# Side-chain swaps in a minibinder against V-type proton ATPase subunit E 2-like

Target, V-type proton ATPase subunit E 2-like: MGPQQRSAIEKVLGVYQGLLDKLVLQGLLRLLEPVVIIRCRPQDLLLVEAAVLKAIPEYMAVSHKCVEVQVDQEVHLSMNAAGGVEVYSGNQRIKVSNTLESRLDLLAQQKMPEIRKALFGANANRKFFI

Starting binder: QKKKLSKKEEKVVELLEEIAKDPVIADAVALIESGEDGDGEAAEIGKAFKSYFLTKIFNLLAKDVDDDDEKERVARLIEEAYERSANKLLQ

This is the structural model for those sequences.
């Protein structure tokens, strides 16, 4: 592995580490449960464990609550997924999905009525939307 | 052969770009662009998202559209919005 290739890999991993740091903390703050289980892709385990270690003190500072976080070593997101995390309550009845896919889905669905109106309005847009 | 975008089509592209302004999505686009030099393992993080992004937006926007010409126009607008978002990150 050449120095330029190693440098590019380190840059990409650094950007992705920062993204995982944000998604883990956001998930903990949205969930607000005392016990949390985090699931990620198998290849992301070390990065997510590092993100958890950073997130716990910040979570405590912001929420004024303790949290116990376990990164699931047995159940994973697909290795072919885009990345990110799923954050579960300890009893797994509550989930915050902070994967790249679910974030895009949420934002797209929020914007889609406006985009469809702009795109199809000039064509007597009687195609129905909800 | 691509055409200049109409004013309405420019608005659609701008609205699609607003999705890419989300900090999480912008970071994902940055991952795609930072790994594009090859097929290395680091680039695989972004490739799945790029495919998912383009396909998901197309399916939502072209839902119930039967006209192949309209579907193709939708795909072109999505590609334009992605290219603009990626180019802004390089600047």
């Amino acid at each position: 592995m050449g120095p330029q290739q190693r440098s590019a890999i380190e840059k990409v991993l650094g950007v992705y580490q920062g993204l995982l740091d944000k998604l883990v903390l956001q998930g903990l703050l949205r969930l607000l449960e005392p016990v949390v289980i985090i699931r990620c892709r198998p290849q992301d385990l070390l990065l997510v464990e590092a993100a958890v270690l950073k997130a716990i003190p910040e979570y405590m500072a912001v929420s004024h609550k303790c949290v116990e976080v376990q990164v699931d070593q047995e159940v994973h997101l697909s290795m072919n997924a885009a990345g990110g995390v799923e954050v579960y309550s300890g009893n797994q009845r509550i989930k915050v999905s902070n994967t790249l896919e679910s974030r895009l889905d949420l934002l797209a669905q929020q914007k889609m009525p406006e985009i469809r109106k702009a795109l199809f309005g000039a064509n007597a847009n009687r195609k129905f939307f909800i | 052969q691509k055409k200049k975008l109409s004013k309405k089509e420019e608005k659609v592209v701008e609205l699609l770009e607003e999705i890419a302004k989300d900090p999480v999505i912008a970071d994902a686009v940055a991952l795609i662009e930072s790994g594009e030099d090859g097929d290395g393992e680091a680039a695989e993080i972004g490739k799945a998202f790029k495919s998912y992004f383009l396909t998901k937006i197309f399916n939502l926007l072209a839902k119930d559209v039967d006209d192949d010409d309209e579907k193709e126009r939708v795909a072109r607008l999505i590609e334009e919005a992605y290219e603009r978002s990626a180019n802004k990150l390089l600047q």

All structures and binding changes here are computed predictions, not laboratory measurements.

## Candidate 1

The binder swaps are I19D, D27F, A28M and L61K. I19 rests on target A108 and K111, D27 on target L19 and K22, A28 on target L100, and L61 among target M112, I115, R116 and L119.

This set is flagged as probably far looser than the parent sequence, here the starting binder. No reliable pose emerges. Placing charges at two nonpolar contacts may be costly, but no single swap can be blamed.

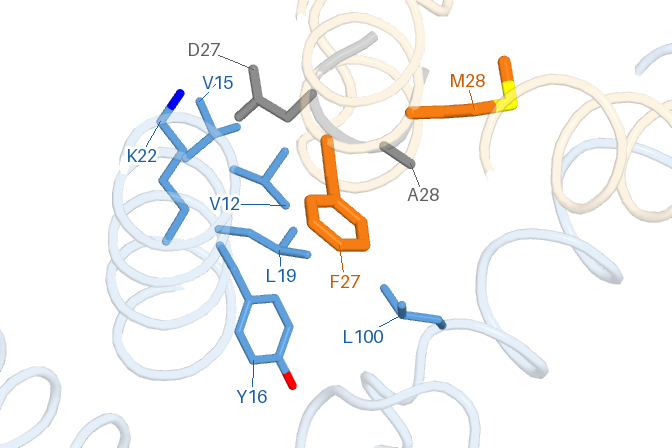
D27F and A28M near target L19, K22 and L100, with old side chains gray, new ones orange and target residues blue. Only one of the repeated predictions is pictured each time, with dashes for its possible hydrogen bonds; the text counts only contacts that most of the models share.

## Candidate 2

L31H, F53Y, L60I and V65Y come together. Binder L31 covers target V12, V15 and Y16, F53 meets target L104, L60 meets target A108 and M112, and V65 lies against target F120.

The binder bearing these swaps is predicted to engage the target less tightly than the parent sequence does. Its placement is too uncertain to read contacts. Added polar groups may suit these largely hydrophobic patches poorly.

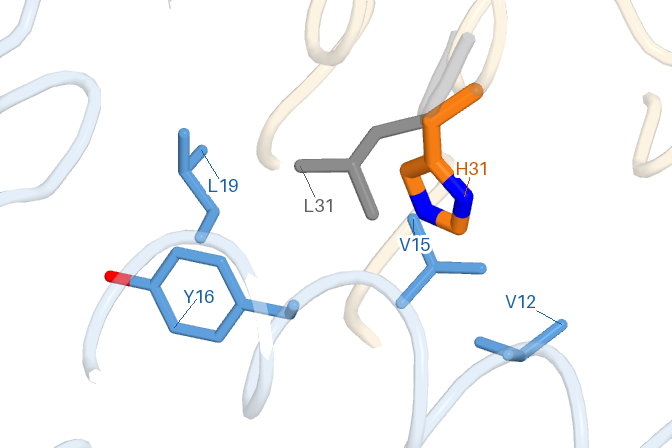
L31H beside target V12, V15, Y16 and L19.

## Candidate 3

This candidate carries L15Y, L31R, L61F and E70R. Binder L15 contacts target E114 and I115, L31 the patch around target V15, and L61 the patch around target M112, while E70 grazes target F120.

The sequence containing them is expected to bind far more loosely. Without a trustworthy pose, a charge at 31 and crowding by the new rings are only possible causes.

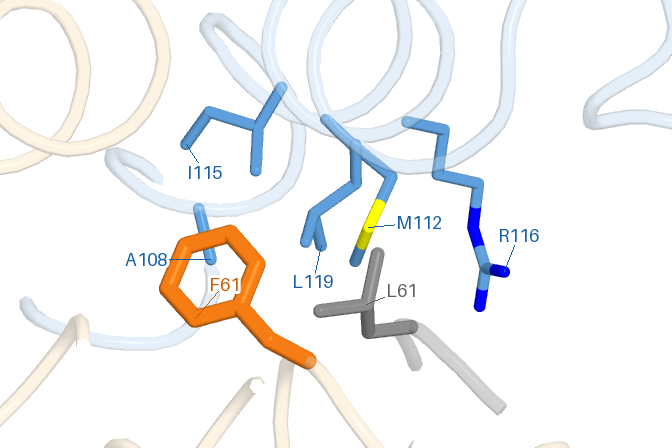
L61F among target M112, I115, R116 and L119.

## Candidate 4

The swaps are L31I, S34E, I45S and L61M. Binder L31 and I45 both touch target Y16, and S34 brushes target V12. L61 sits in its nonpolar patch and makes a backbone hydrogen bond to target R116.

Assuming the binder acquires all four, the complex is predicted to be more stable, and this becomes the parent sequence. I31 keeps target V15 and Y16, E34 forms a salt bridge with target K11, and S45 hydrogen-bonds to target R41. M61 retains target M112, I115 and the backbone bond. Adding polar partners while 31 and 61 stay hydrophobic plausibly helps, though the credit belongs to the group.

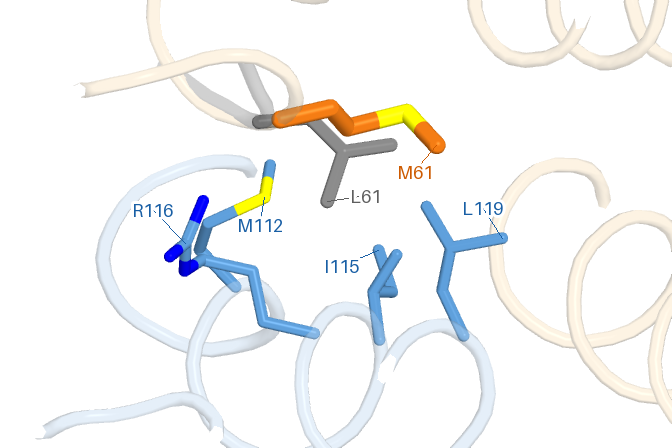
L61M with target M112, I115, R116 and L119.

## Candidate 5

E44D shortens an acidic side chain in binder helix 3 that has no lasting target contact.

The predicted effect of E44D is favorable for binding, and it is carried forward. Binder D44 only skims target R41 and Q43, but nearby binder E41 now packs against target Y16 and L47 and makes a backbone hydrogen bond to target R41. Binder E34 loses target K11, and D27 loses target L19. The benefit looks indirect, perhaps from better seating of this end of helix 3.

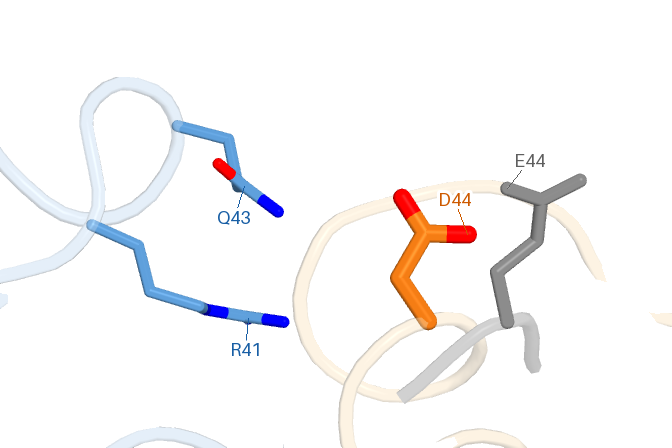
E44D near target R41 and Q43.

## Candidate 6

A62L enlarges a residue at the far end of binder helix 3, in faint contact with target R116.

Against the target, the A62L form is predicted to perform worse than the parent sequence. L62 merely grazes target R116 and F120. Binder S45 gains a hydrogen bond to target R41, but binder E41 loses target Y16, R41 and L47. The extra bulk may shift the helix while adding little packing.

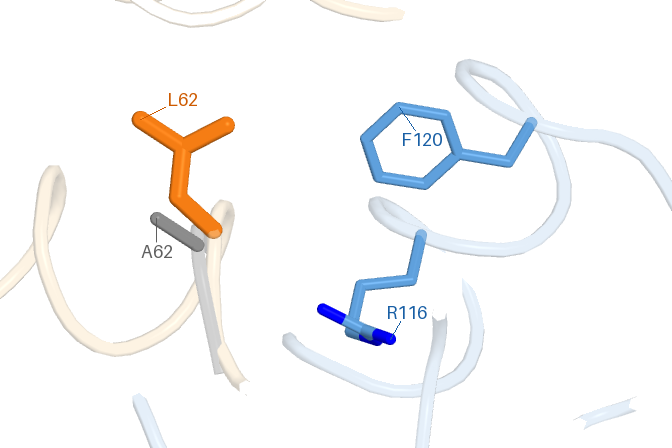
A62L beside target R116 and F120.

## Candidate 7

The swaps are E18Q, A42P, D44T and F49Y. Binder E18 forms a salt bridge with target K111, A42 rests on target V12 and Y16, D44 skims target R41 and Q43, and F49 lies against target A82, L100 and L104.

The combination is flagged as probably far looser than the parent sequence. Q18 trades the salt bridge for a hydrogen bond, P42 and T44 hold no steady contact, and Y49 loses target L104. Binder E41 also loses contacts, although E34 regains target K11. Proline may distort helix 3, and a hydroxyl may fit poorly in the nonpolar site at 49.

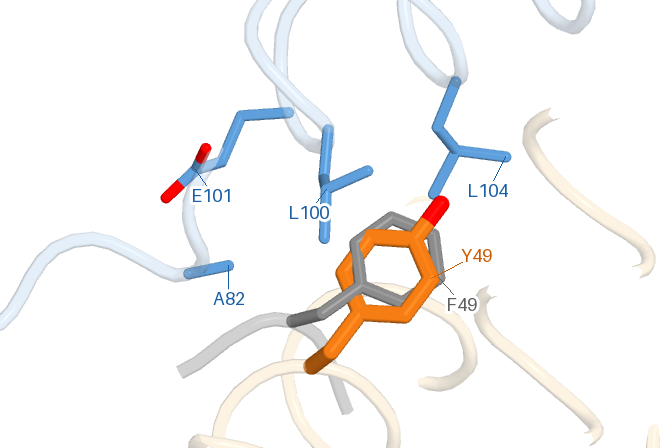
F49Y with target A82, L100, E101 and L104.

## Candidate 8

V12A, E36K, S45A and K63P are combined. Binder V12 contacts target A118 and L119, while E36 has no steady partner. S45 touches target Y16 and hydrogen-bonds to the backbone of target A82, and K63 makes a backbone hydrogen bond to target R116.

The binder bearing this set is modelled as engaging less tightly than the parent sequence. Both hydrogen bonds disappear, A12 keeps only target L119, and binder E41 disengages, though L77 reaches target L119. Losing the serine hydroxyl and constraining the loop with proline could each contribute.

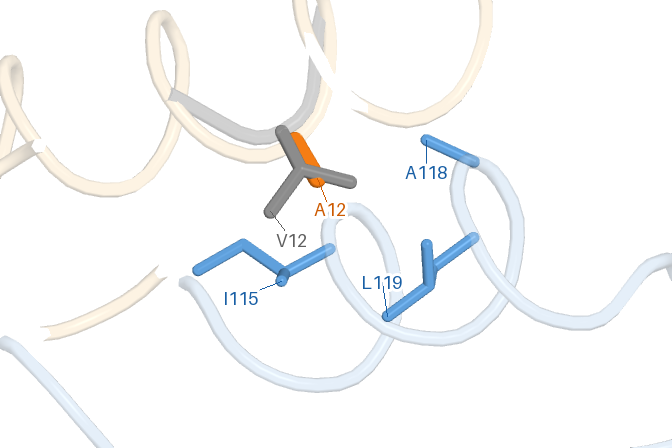
V12A near target I115, A118 and L119.

## Candidate 9

K8I replaces a lysine in binder helix 1 that lightly touches target A118.

The sequence containing K8I is predicted to bind more loosely. Binder I8 and L77 both pick up target L119, while binder E41 lets go of target Y16, R41 and L47. New packing at one end of the interface may come at the expense of the other.

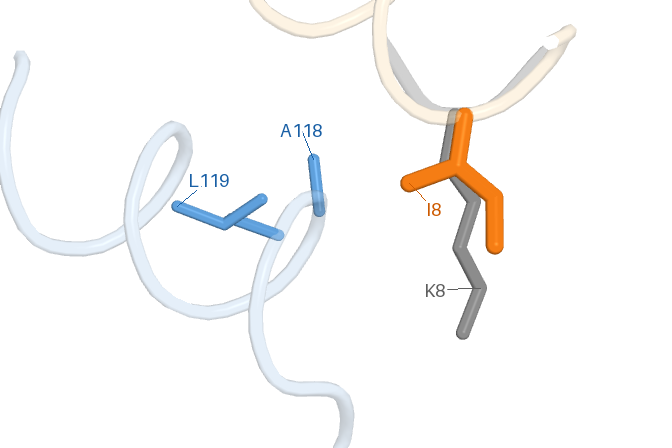
K8I beside target A118 and L119.

## Candidate 10

D64G removes a binder loop side chain that just reaches target K127.

Assuming the binder acquires D64G, the complex is expected to be less stable. G64 has no persistent contact, and the distant binder E41 loses contacts again. Glycine may loosen the loop, and it removes a negative charge near basic target residues.

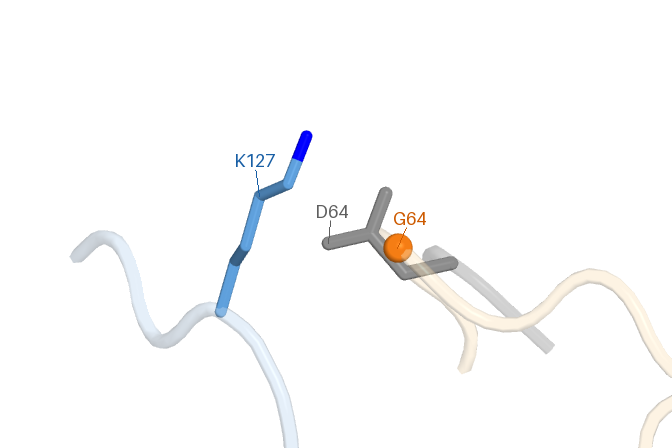
D64G near target K127.

## Candidate 11

K63H alters the neighboring binder loop residue, which makes a backbone hydrogen bond to target R116.

The computed effect of K63H is favorable for binding, and it joins the parent sequence. H63 packs against target R116 and F128. Binder D64 gains a salt bridge with target R116, while the backbone bonds from binder 60 and 63 to that arginine go. A mostly neutral ring probably sits beside arginine more comfortably than a positive lysine does.

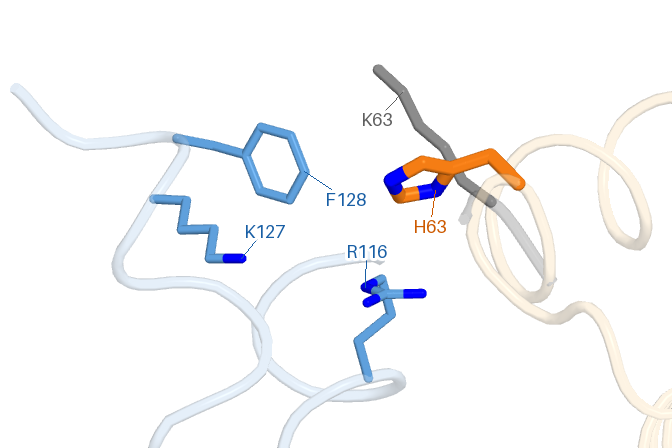
K63H with target R116, K127 and F128.

## Candidate 12

A48N introduces an amide where an alanine of binder helix 3 rests on target A82.

Against the target, the A48N form is predicted to perform far worse than the parent sequence. N48 loses target A82 and only brushes target N80. Binder E41 loses its hold, though E70 gains target F120. This close approach seems to leave no room for a larger, polar group.

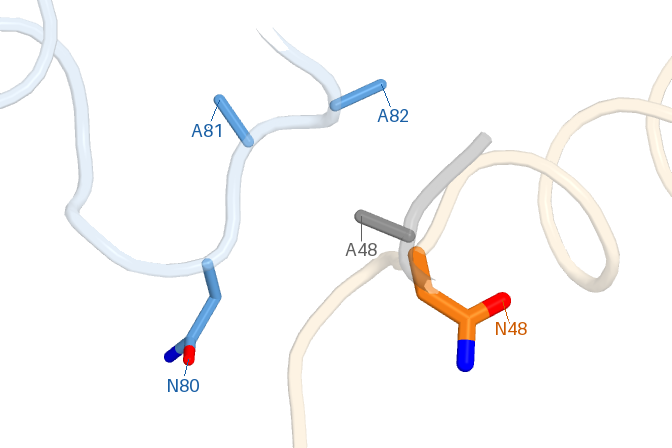
A48N beside target N80, A81 and A82.

## Candidate 13

E41D shortens the binder residue that touches target Y16, Q43 and L47 and makes a backbone hydrogen bond to target R41.

E41D is flagged as probably looser than the parent sequence. D41 keeps the backbone bond and target Q43 but loses Y16 and L47, while binder E70 gains target F120. Since the charge is unchanged, lost nonpolar packing is the likely cost.

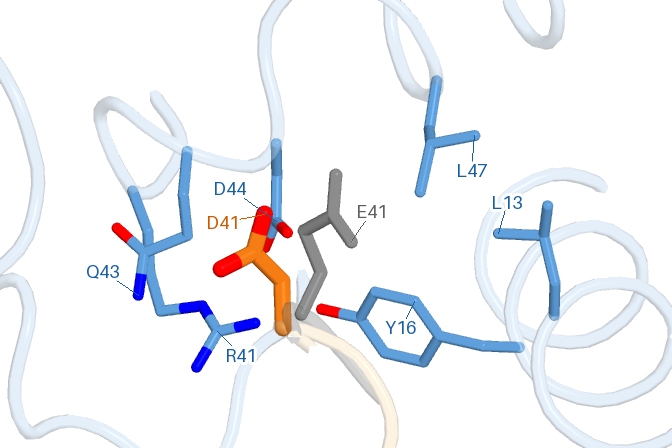
E41D among target Y16, R41, Q43 and L47.

## Candidate 14

The swaps are K8M, E34F, S45Q and F53L. Binder K8 grazes target A118, E34 touches target V12, S45 engages target Y16 and A82, and F53 meets target L104.

The binder bearing them is expected to engage less tightly than the parent sequence. M8 packs against target A118 and L119, and F34 and L53 keep the old partners. Q45 loses the hydrogen bond to target A82 and makes only glancing contacts, and binder E41 disengages. Glutamine may be too long here, although its effect is not isolated.

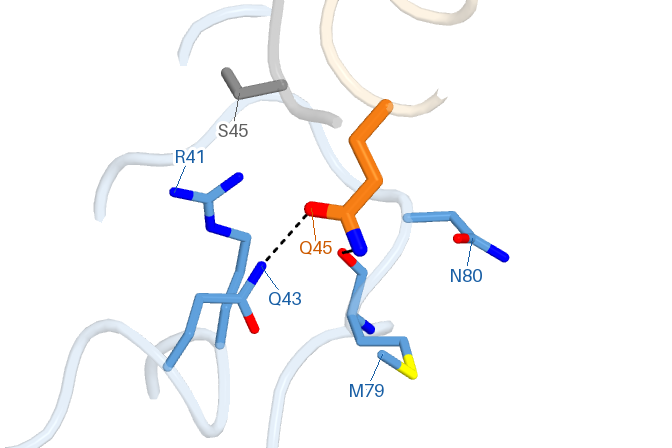
S45Q near target R41, M79 and N80, with the old binder laid onto the new pose.

## Candidate 15

A42K puts a long, charged side chain where binder A42 nestles against target V12 and Y16.

The sequence containing A42K is predicted to bind far more loosely. K42 finds no steady partner and binder E41 loses its contacts, while E70 gains target F120. Lysine probably cannot fit this snug hydrophobic spot and displaces the start of helix 3.

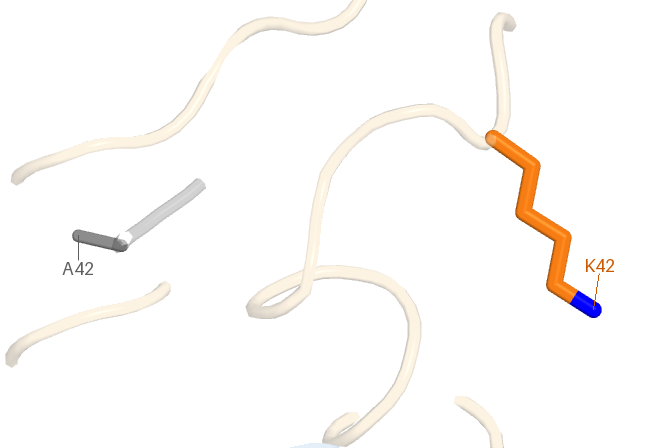
A42K with the old binder laid onto the new pose and no target residue near enough to draw.

## Candidate 16

This candidate carries I19P, A28L, G35R and F49M. Binder I19 contacts target A108 and K111, A28 contacts target L100, G35 skims target V12, and F49 spans target A82, L100 and L104.

Assuming the binder acquires these swaps, the complex is predicted to be far less stable. No dependable pose shows why. Proline within helix 1 and added bulk at two small positions are reasonable suspects.

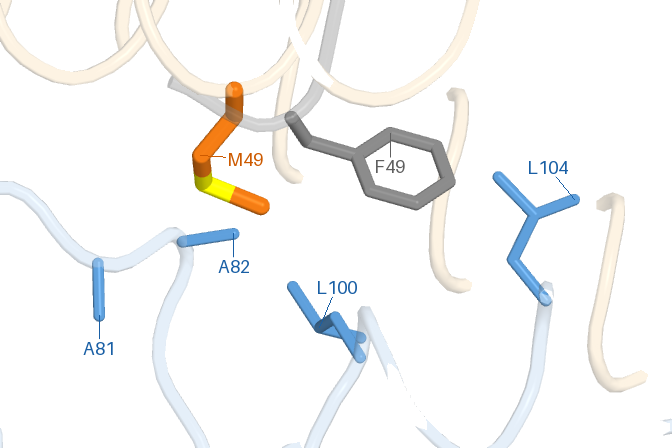
F49M near target A82, L100 and L104, with the variant laid onto the earlier design's pose.

## Candidate 17

The swaps are E41V, F53M, I57L and D68P. Binder E41 engages target Y16, R41, Q43 and L47, and F53 meets target L104. I57 grazes target L104, A108 and M112, while D68 in helix 4 has no steady partner.

The predicted effect of this set is favorable for binding, and it becomes the parent sequence. V41 keeps target Y16, Q43 and the backbone bond to R41, suggesting that this position needs no charge. M53 stays on target L104, L57 remains marginal, and P68 makes no lasting contact. Binder K11, I19 and K56 gain packing against target A118, L107 and L104 respectively, while K56 and L60 give up packing on target D105 and A108. A modest repacking may explain the gain, but no swap is isolated.

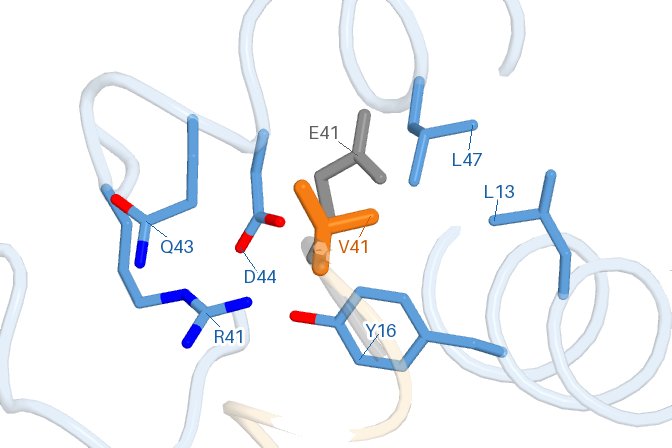
E41V among target Y16, R41, Q43 and L47.

## Candidate 18

I25W, A42E, M53L and L60M come together. Binder I25 lies on target R103, L104 and L107, A42 on target V12 and Y16, M53 on target L104, and L60 on target M112.

Against the target, this form is predicted to perform far worse than the parent sequence. W25 and L53 touch only target L104, and E42 trades target Y16 for L13, although M60 adds target A108 and Q109. Binder V24, A28 and V41 lose target L23, L100 and Y16 respectively. Bulk at 25 and 42 may wedge the surfaces apart.

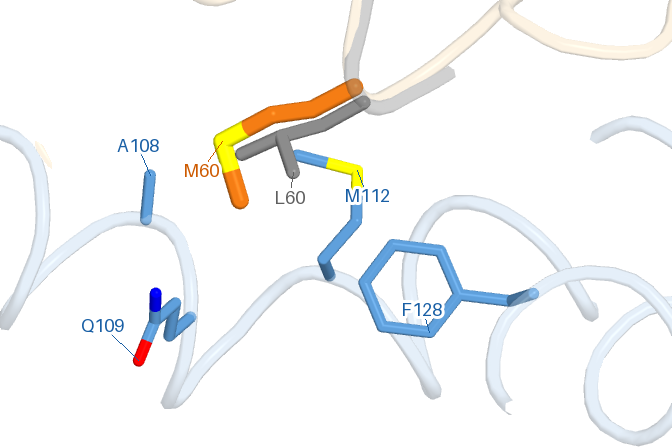
L60M with target A108, Q109, M112 and F128.

## The best design

Candidate 17 is the best overall, predicted to bind far better than the start and modelled with a confident interface. It carries L31I, S34E, E41V, E44D, I45S, F53M, I57L, L61M, K63H and D68P.

Final binder: QKKKLSKKEEKVVELLEEIAKDPVIADAVAIIEEGEDGDGVAADSGKAFKSYMLTKLFNLMAHDVDDPDEKERVARLIEEAYERSANKLLQ

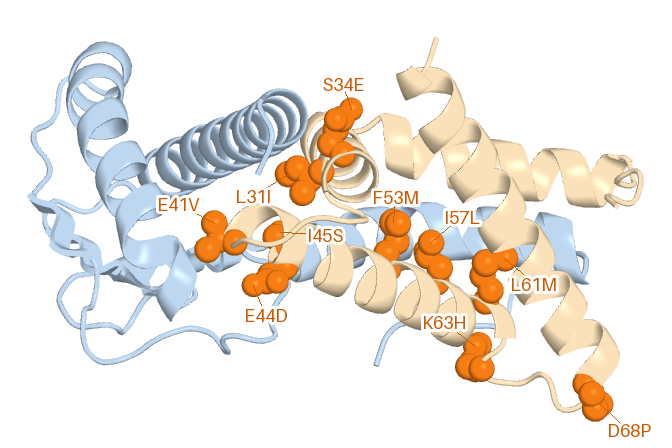
The whole final complex, with the target pale blue, the binder pale orange and side chains that differ from the start as orange spheres.

## What this target wants

The predictions favor a broad hydrophobic face. Binder V12, L15, L16, I19, L60 and M61 cover the target stretch from L107 to L119. Binder I25, F49, Y52 and M53 gather around target L104, and I31 covers target V15 and Y16. Salt bridges accompany this packing, linking binder E18, D22, D27, E34, K56 and D64 to target K111, R103, K22, K11, D105 and R116 respectively.

They also favor a closely seated start to binder helix 3: valine or glutamate at 41 to touch target Y16, alanine at 42 and 48, aspartate at 44 and, on evidence from grouped swaps only, serine at 45. In the following loop they prefer histidine at 63 and aspartate at 64.

The predictions disfavor larger polar residues at binder 42 or 48, and extra hydrophobic contact at 8 or 62 that comes with losing the contacts at 41. Less certainly, since these swaps appear only in groups, they disfavor charges at 19, 31 or 61 and proline at the helical contact positions 19 and 42.